# Tuning a Nanobody Against Shikimate Kinase

The starting design was a nanobody of 122 residues that sat against shikimate kinase from Halolactibacillus, mainly through its long CDR3 loop. All structures and effects on binding described here were inferred by computation, not observed in experiments.

Target sequence: MTPIYLVGFMGSGKTTVGKALAELKQQPLIDLDQLIEQQEKKPITAIFKDDGEAYFRQVEHDALIQTFEYEGIVSTGGGVIERADNRAWLTDKQVVFLETPWSMIVERLKHDKTRPLWQQGLAEKEHLFNRRQPFYEEVSRCVIDTRISTPTELAKRIMTQLGR

Starting nanobody: QVQLQESGGGLVQAGGSLRLSCAASGNLTSNNLMGWYRQAPGKERELVAGISSRGSTNYADSVKGRFTISRDNAKNTVYLQMNSLKPEDTAVYYCAVEDFPGPLSDYYENYWGQGTQVTVSS

Folding the sequences together gives this model.
Amino acid sequence: MTPIYLVGFMGSGKTTVGKALAELKQQPLIDLDQLIEQQEKKPITAIFKDDGEAYFRQVEHDALIQTFEYEGIVSTGGGVIERADNRAWLTDKQVVFLETPWSMIVERLKHDKTRPLWQQGLAEKEHLFNRRQPFYEEVSRCVIDTRISTPTELAKRIMTQLGR
Amino acid sequence: QVQLQESGGGLVQAGGSLRLSCAASGNLTSNNLMGWYRQAPGKERELVAGISSRGSTNYADSVKGRFTISRDNAKNTVYLQMNSLKPEDTAVYYCAVEDFPGPLSDYYENYWGQGTQVTVSS
């Protein structure tokens, strides 16, 4: 059984929906960012500071390809679709785009205590959101609207749409 | 690690001015957001002003026209010029920094100062 990949912008619920889907399918959840941190033995913020973005994107690519050897659910970082070879690799995989409207992303940022400067840089974050939306669509087999649904309801919808 | 050191707080008469400074030291990248929060006794901490590394600013409605945020990128220092101070501006003022080693929304670290007291007497 090939993995199911969850893609989407920060705050789209990839980990939360991924956990619900993993529970329903009785399969593991693989968090790609955590896998990278485990393999590199440091946080991703440190990888960027010590080794740079190009190095991080290569490690991210290598880790992404490794996940194909597993059975389960893979939650990806919001930037996984930034490299063209990641997008090309994902296009024939079981990829689900968790589509969350910008207004909901903003509402989640407003309530995120780890984002004390949530208002500052909002225009730049919106630009990034809009630039990435076509990439998430490009790689996805199905698009799941995350409005008005619980993580369990979304997970059931994913199983139905993928025929799994 | 990034450390934040606030200065410039104190006691001032209503109508007066103060300038707060917050110097960031350590491994801060050039892509960051800096700002000021304040907390009055018995109230929740609230945003006062924020500034991006490119100079884009925002202000709380209660301070617009009276407070000016600025930064010196070479010194990694953010300033808050507080004019026309009112007793209701009395609070502990906290420096905040959100640092982005990569793209703004993906991976970040946030830091808080210890706070500096501002007291505005009537």
């Amino acid at each position: 059984m090939t993995p199911i990949y969850l893609v989407g912008f920060m705050g789209s619920g990839k980990t939360t929906v991924g956990k619900a889907l993993a529970e329903l399918k009785q399969q593991p959840l693989i968090d790609l960012d955590q896998l990278i941190e485990q393999q590199e033995k440091k946080p991703i913020t440190a990888i960027f500071k010590d080794d740079g973005e190009a190095y991080f994107r290569q490690v991210e690519h290598d880790a992404l390809i490794q996940t194909f050897e597993y059975e389960g659910i893979v939650s990806t970082g919001g930037g996984v679709i930034e490299r063209a070879d990641n997008r090309a690799w994902l296009t024939d995989k079981q990829v689900v785009f968790l589509e969350t409207p910008w207004s909901m992303i903003v509402e989640r940022l407003k309530h995120d205590k780890t984002r004390p400067l949530w208002q500052q840089g909002l225009a730049e974050k919106e630009h990034l959101f809009n630039r990435r939306q076509p990439f998430y669509e490009e790689v996805s087999r199905c698009v799941i609207d995350t409005r008005i649904s619980t993580p369990t309801e979304l997970a059931k919808r994913i199983m139905t749409q993928l025929g799994r | 690690q990034v450390q934040l050191q606030e200065s410039g707080g104190g006691l001032v008469q209503a109508g007066g001015s103060l300038r707060l400074s917050c110097a960031a030291s350590g491994n801060l990248t050039s892509n960051n957001l800096m700002g000021w929060y304040r907390q009055a006794p018995g109230k929740e901490r609230e945003l006062v002003a924020g500034i991006s590394s490119r100079g884009s600013t925002n202000y709380a409605d209660s301070v617009k026209g009276r407070f000016t945020i600025s930064r010196d990128n070479a010194k990694n220092t953010v300033y808050l010029q507080m004019n026309s101070l009112k007793p209701e501006d009395t609070a502990v003022y906290y420096c905040a920094v959100e640092d982005f080693p990569g793209p703004l929304s993906d991976y970040y670290e946030n830091y808080w100062g210890q706070g500096t007291q501002v007291t505005v007497s009537s």

Numbering runs sequentially along each chain and follows no antibody scheme. In CDR3, Pro101 and Tyr107 lay against a helical patch around target Phe48, while Glu98, Asp106 and Glu109 paired with basic target side chains. Framework residues Tyr37 and Trp112 met Pro116, in a target loop running from Thr114 to Gly121, and CDR1 and CDR2 supplied further contacts.

Each mutant was built from and compared with the template, meaning the best design up to that point. Its changes were carried forward only if it became the new template.

## CDR1 and its neighbours

G35S was predicted to diminish binding sharply. Both glycine and serine at this CDR1 position only grazed target Leu117, but the surrounding contacts shifted. Binder Leu33 moved from target Leu117 to Gly121, binder Tyr37 moved its packing from target Pro116 to Leu117, and binder Asn58 lost its hydrogen bond to target Gln119. Even a small side chain here may have altered how the target loop was seated.

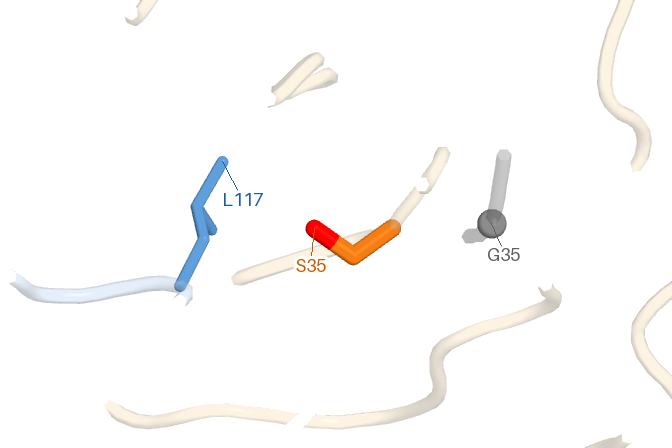
G35S beside target Leu117, with the old side chain in gray, the new one in orange and target residues in blue. Throughout, dashed lines are the polar contacts of just the one model drawn; the text follows the consensus of the predictions, so the two can differ.

L33D, also in CDR1, was predicted to boost binding and became the template. Aspartate retained leucine's contacts with target Leu117 and Gln120, and binder Glu98 gained packing against Leu117, although binder Asn58 lost its bond to target Gln119. The acid may have suited nearby target Lys125, with which it formed a salt bridge in later models.

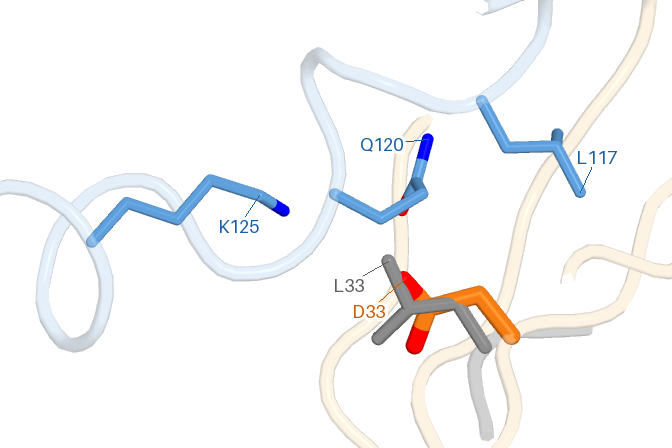
L33D with target Leu117, Gln120 and Lys125.

N27Y left predicted binding essentially unchanged. The CDR1 asparagine had made a backbone hydrogen bond to target Lys49. Tyrosine rested against that lysine instead, and binder Thr29 lost contact with it, in what appeared to be an even trade.

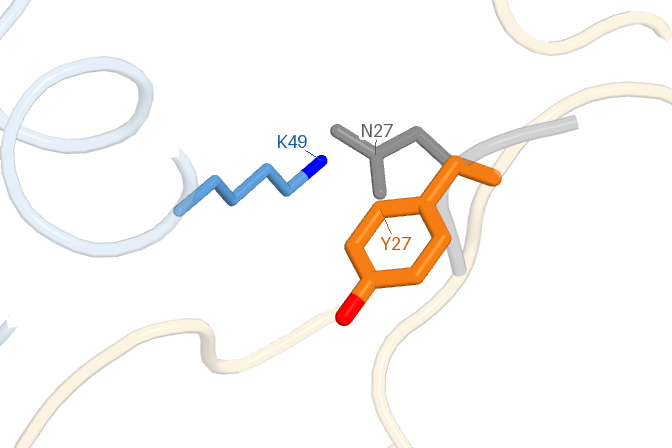
N27Y beside target Lys49.

## The CDR3 and CDR2 surfaces

The CDR3 mutant F100Y+P101F was predicted to boost binding, and both changes entered the template. Phe100 had only brushed target Arg115, whereas tyrosine, with its added hydroxyl, hydrogen-bonded to target Lys125. Phe101 met the same target residues as proline had, Thr45, Phe48 and Lys49, but offered a broader nonpolar face.

Binder Ser105 also gained a backbone hydrogen bond to target Arg115, while binder Asn27, Thr29 and Asp99 lost their interactions with target Lys49. Because the changes came together, neither could be credited alone.

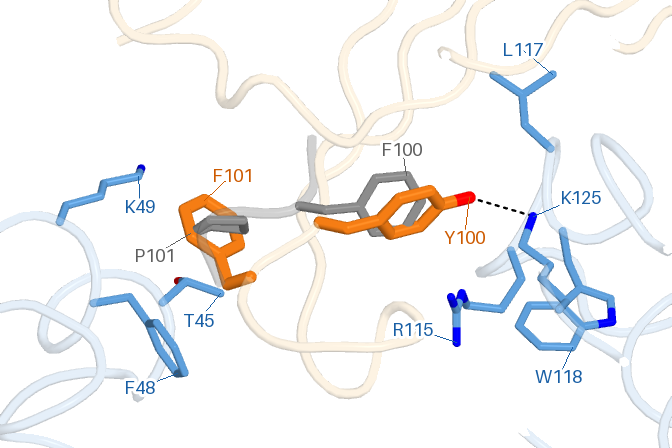
F100Y+P101F with target Thr45, Phe48, Lys49, Arg115 and Lys125.

In CDR2, G50K+S56L was predicted to diminish binding greatly. Gly50 had scarcely reached target Gln120, but lysine pressed against target Leu117 and Gln120 and made a backbone hydrogen bond to the latter. Position 56 stayed at the margin of the interface.

Although binder Asp106 gained a salt bridge to target Arg57, binder Asp33 and Tyr100 lost their polar links to target Lys125, and binder Arg54 came off target Glu124. Added bulk and positive charge may have disturbed this region, at a cost that the new contacts did not repay.

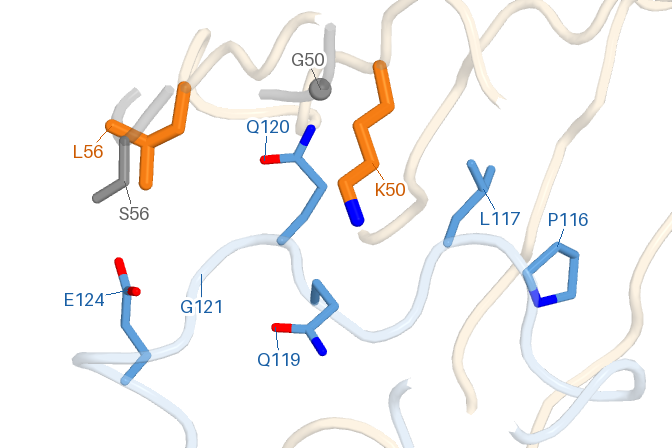
G50K+S56L with target Leu117, Gln120, Gly121 and Glu124.

F101L+G102S, in CDR3, was predicted to diminish binding. Leucine still touched target Thr45, Phe48 and Lys49, and serine lay more closely against target Phe48 and Glu53 than glycine had. However, binder Ser105 lost its backbone bond to target Arg115. The cost could have come from losing the aromatic face, glycine's backbone freedom, or both.

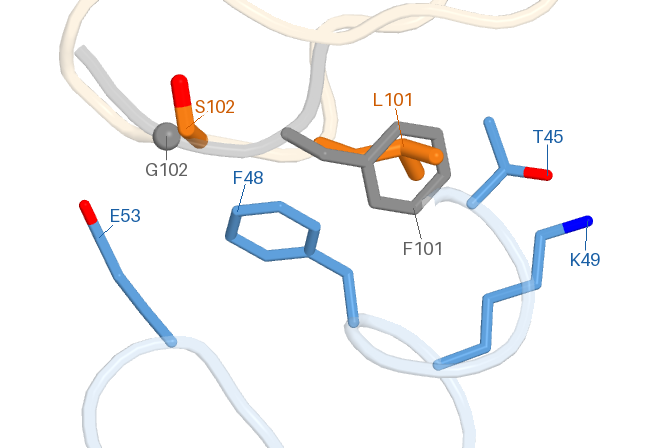
F101L+G102S with target Thr45, Phe48, Lys49 and Glu53.

With Y100I+Y107K, binding was predicted to diminish steeply. Isoleucine lacked tyrosine's hydrogen bond to target Lys125 and found no lasting partner. Tyr107 had hydrogen-bonded to target Asp33 while nestling against target Ile44, Phe48 and Phe56. Lysine formed a salt bridge with that aspartate but no longer reached Phe56.

Binder Glu98 and Ser105 also lost hydrogen bonds to the target loop. A flexible, charged chain was plausibly a poor substitute for a ring in a largely nonpolar site, though either change could have contributed.

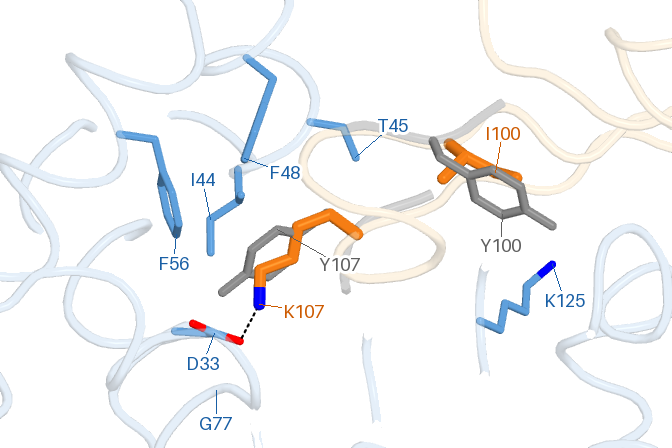
Y100I+Y107K with target Asp33, Ile44, Phe48, Phe56 and Lys125.

The single change Y100D was predicted to diminish binding. Despite its complementary charge, aspartate did not take over tyrosine's bond to target Lys125 and merely skimmed target Arg115. Binder Glu98 also lost its packing against Arg115 and its hydrogen bond to the backbone of target Leu117. Reach and bulk therefore seemed more useful at position 100 than negative charge.

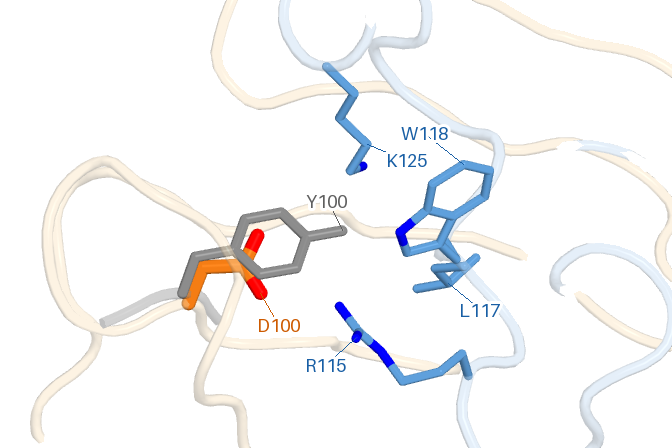
Y100D with target Arg115, Leu117, Trp118 and Lys125.

E98Y+L104D, again in CDR3, was predicted to diminish binding severely. Tyr98 lay along the target loop and hydrogen-bonded to its Arg115, but gave up glutamate's salt bridge there and its bond to the backbone of target Leu117. Leu104 had touched target Phe9, Lys125 and Leu128. Aspartate kept Leu128 and formed salt bridges with target Arg57 and Arg132, but came close to target Glu82.

Binder Ser105 and Tyr108 lost hydrogen bonds to the loop as well. A weakened hold on the loop and repulsion between the acids were both possible causes.

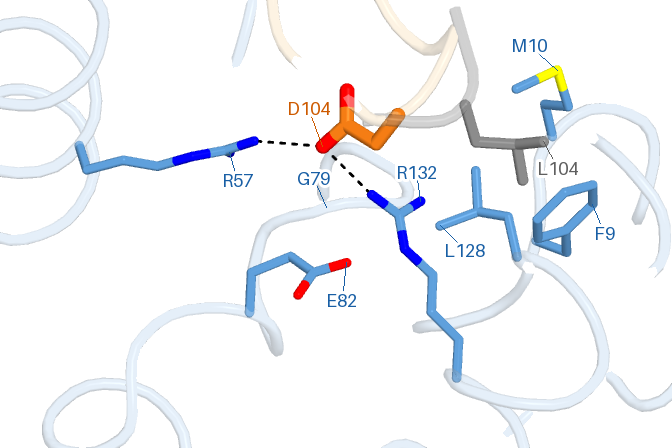
L104D with target Phe9, Arg57, Glu82, Leu128 and Arg132.

Y107H+Y108W made no appreciable difference to predicted binding. His107 stayed against target Ile44 and Phe48 but lost target Asp33 and Phe56. Trp108 preserved the contact with target Arg115, hydrogen-bonded to target Thr114 through that residue's backbone and added target Met10. Gains may have offset losses, or a ring at each position may have been sufficient.

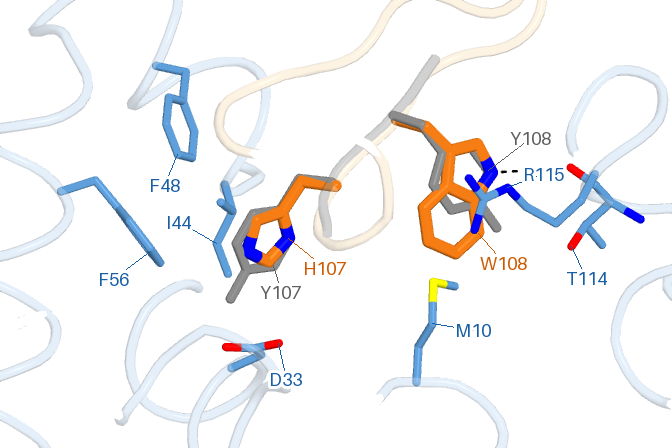
Y107H+Y108W with target Met10, Asp33, Ile44, Phe48, Phe56, Thr114 and Arg115.

Predicted binding also held level with I51L+N58T in CDR2. Position 51 remained only marginally in contact with target Gln120. Thr58 hydrogen-bonded to that glutamine, which asparagine had hardly touched, while binder Glu98 lost packing against target Arg115. A new hydrogen bond often brings little net gain because it replaces bonds to water.

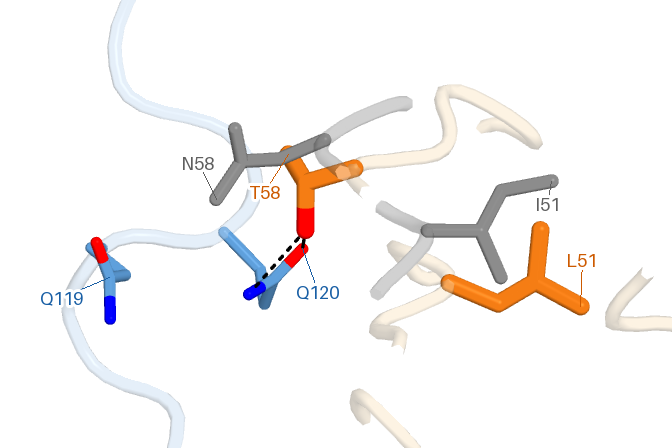
I51L+N58T with target Gln119 and Gln120.

## The middle of CDR3

P103E was predicted to be neutral for binding. Proline had made only glancing contact with target Glu53, Arg57, Glu82 and Arg132. Glutamate grazed Glu53 and paired with neither arginine, which suggested that this side chain carried little of the interface.

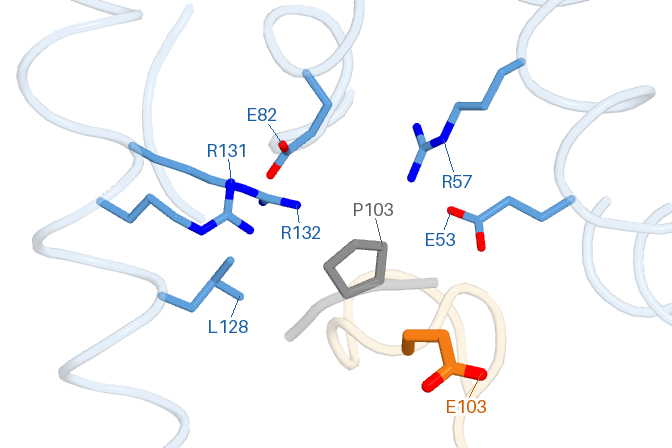
P103E with target Glu53, Arg57, Glu82 and Arg132.

L104G was predicted to boost binding and was carried into the template. Leucine had packed against target Phe9, Lys125 and Leu128, whereas glycine only just reached Leu128, so the contacts did not explain the gain. Glycine may have relieved crowding or backbone strain, without introducing a charge as the earlier aspartate had.

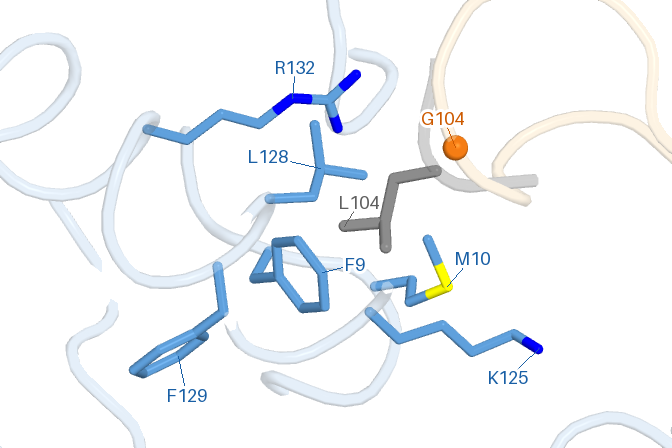
L104G with target Phe9, Lys125 and Leu128.

## Along the target loop

Y108F had little effect on predicted binding. Removing the hydroxyl from this CDR3 residue eliminated its hydrogen bond to target Thr114, but the ring lay against both Thr114 and target Arg115. The hydroxyl thus appeared dispensable.

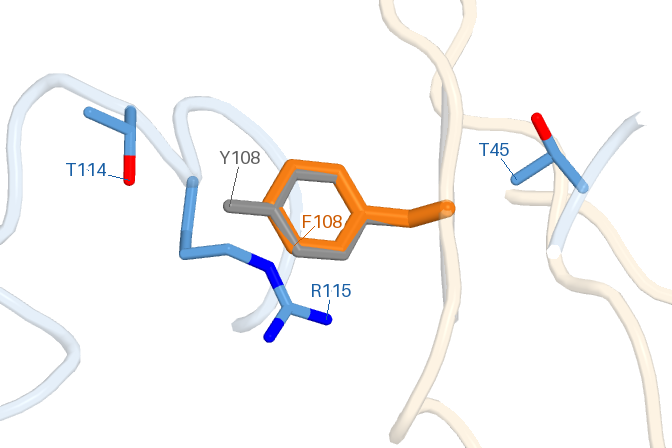
Y108F with target Thr45, Thr114 and Arg115.

S105F was predicted neither to boost nor to diminish binding. Phenylalanine kept serine's contact with target Met10 and its backbone bond to target Arg115. It added packing against target Glu124, Lys125 and Leu128 but surrendered a hydrogen bond to target Trp118, and framework Leu47 lost contact with target Gln119. The extra surface may simply have balanced those losses.

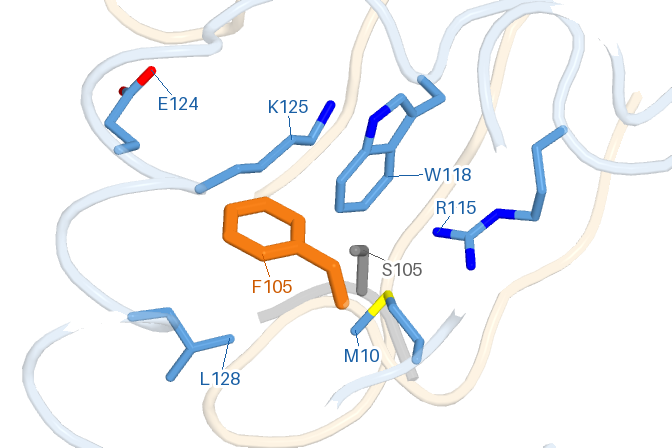
S105F with target Met10, Arg115, Trp118, Glu124, Lys125 and Leu128.

Y108W, now made alone, left predicted binding about where it was. Like tyrosine, tryptophan rested on target Arg115, and it hydrogen-bonded to the backbone of target Thr114. Binder Glu98 gained a bond to the backbone of target Trp118, without evident benefit. Tyrosine, phenylalanine and tryptophan seemed interchangeable at this position.

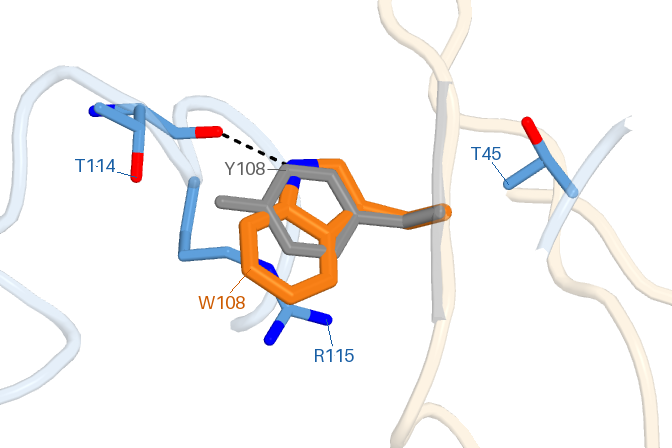
Y108W with target Thr45, Thr114 and Arg115.

D33N+E109T, spanning CDR1 and CDR3, roughly matched the template in predicted binding. Binder Asn33 lost aspartate's salt bridge to target Lys125 but hydrogen-bonded to the backbone of target Leu117 and Gln120. Thr109 gave up glutamate's hydrogen bond to target Thr45 and its salt bridge to target Lys49.

Binder Tyr108 gained contacts with target Thr114, while binder Glu98 lost its salt bridge to target Arg115 and binder Tyr100 its packing against target Lys125. The new bonds to the target backbone may have compensated for the missing charge pairs.

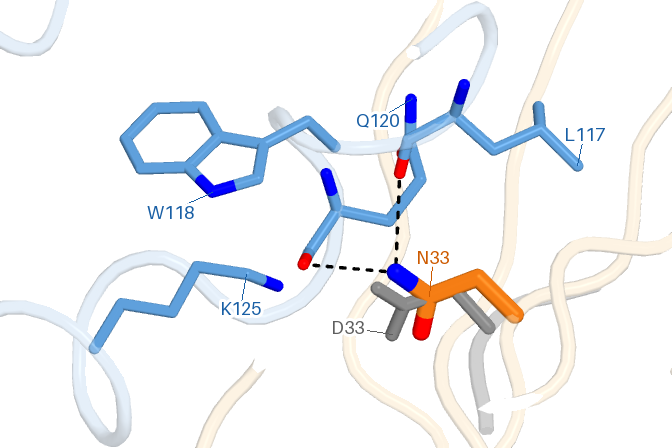
Binder change D33N with target Leu117, Trp118, Gln120 and Lys125.

## The whole interface

The best design overall carried L33D+F100Y+P101F+L104G. Together these changes were predicted to boost binding greatly over the starting nanobody, and the interface was modelled with confidence.

Final nanobody: QVQLQESGGGLVQAGGSLRLSCAASGNLTSNNDMGWYRQAPGKERELVAGISSRGSTNYADSVKGRFTISRDNAKNTVYLQMNSLKPEDTAVYYCAVEDYFGPGSDYYENYWGQGTQVTVSS

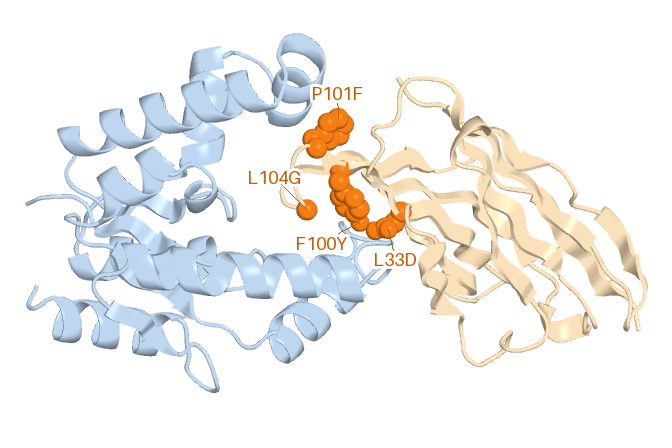
The final complex, with the target in pale blue, the binder in pale orange and the side chains that differ from the start as orange spheres.

On the target's helical patch around Phe48, the predictions favored aromatic rings at binder positions 101 and 107, although these were only ever varied alongside other changes. Near target Lys125, they favored tyrosine at binder position 100 and a small polar residue at 33. The target loop was held by binder Glu98, Ser105, an aromatic residue at 108, and framework Tyr37 and Trp112, while binder Asp106 paired with target Arg132.

The predictions also favored leaving room, with glycine at binder positions 35 and 104. They disfavored serine at 35 and aspartate at 100, as well as the paired changes that put lysine at 50 or 107, replaced Phe101 and Gly102, or combined Tyr98 with Asp104. Most of these mutants disturbed contacts beyond the changed site, so the favored binder was one that preserved its hold on the target loop and Lys125, even where another side chain offered a new salt bridge.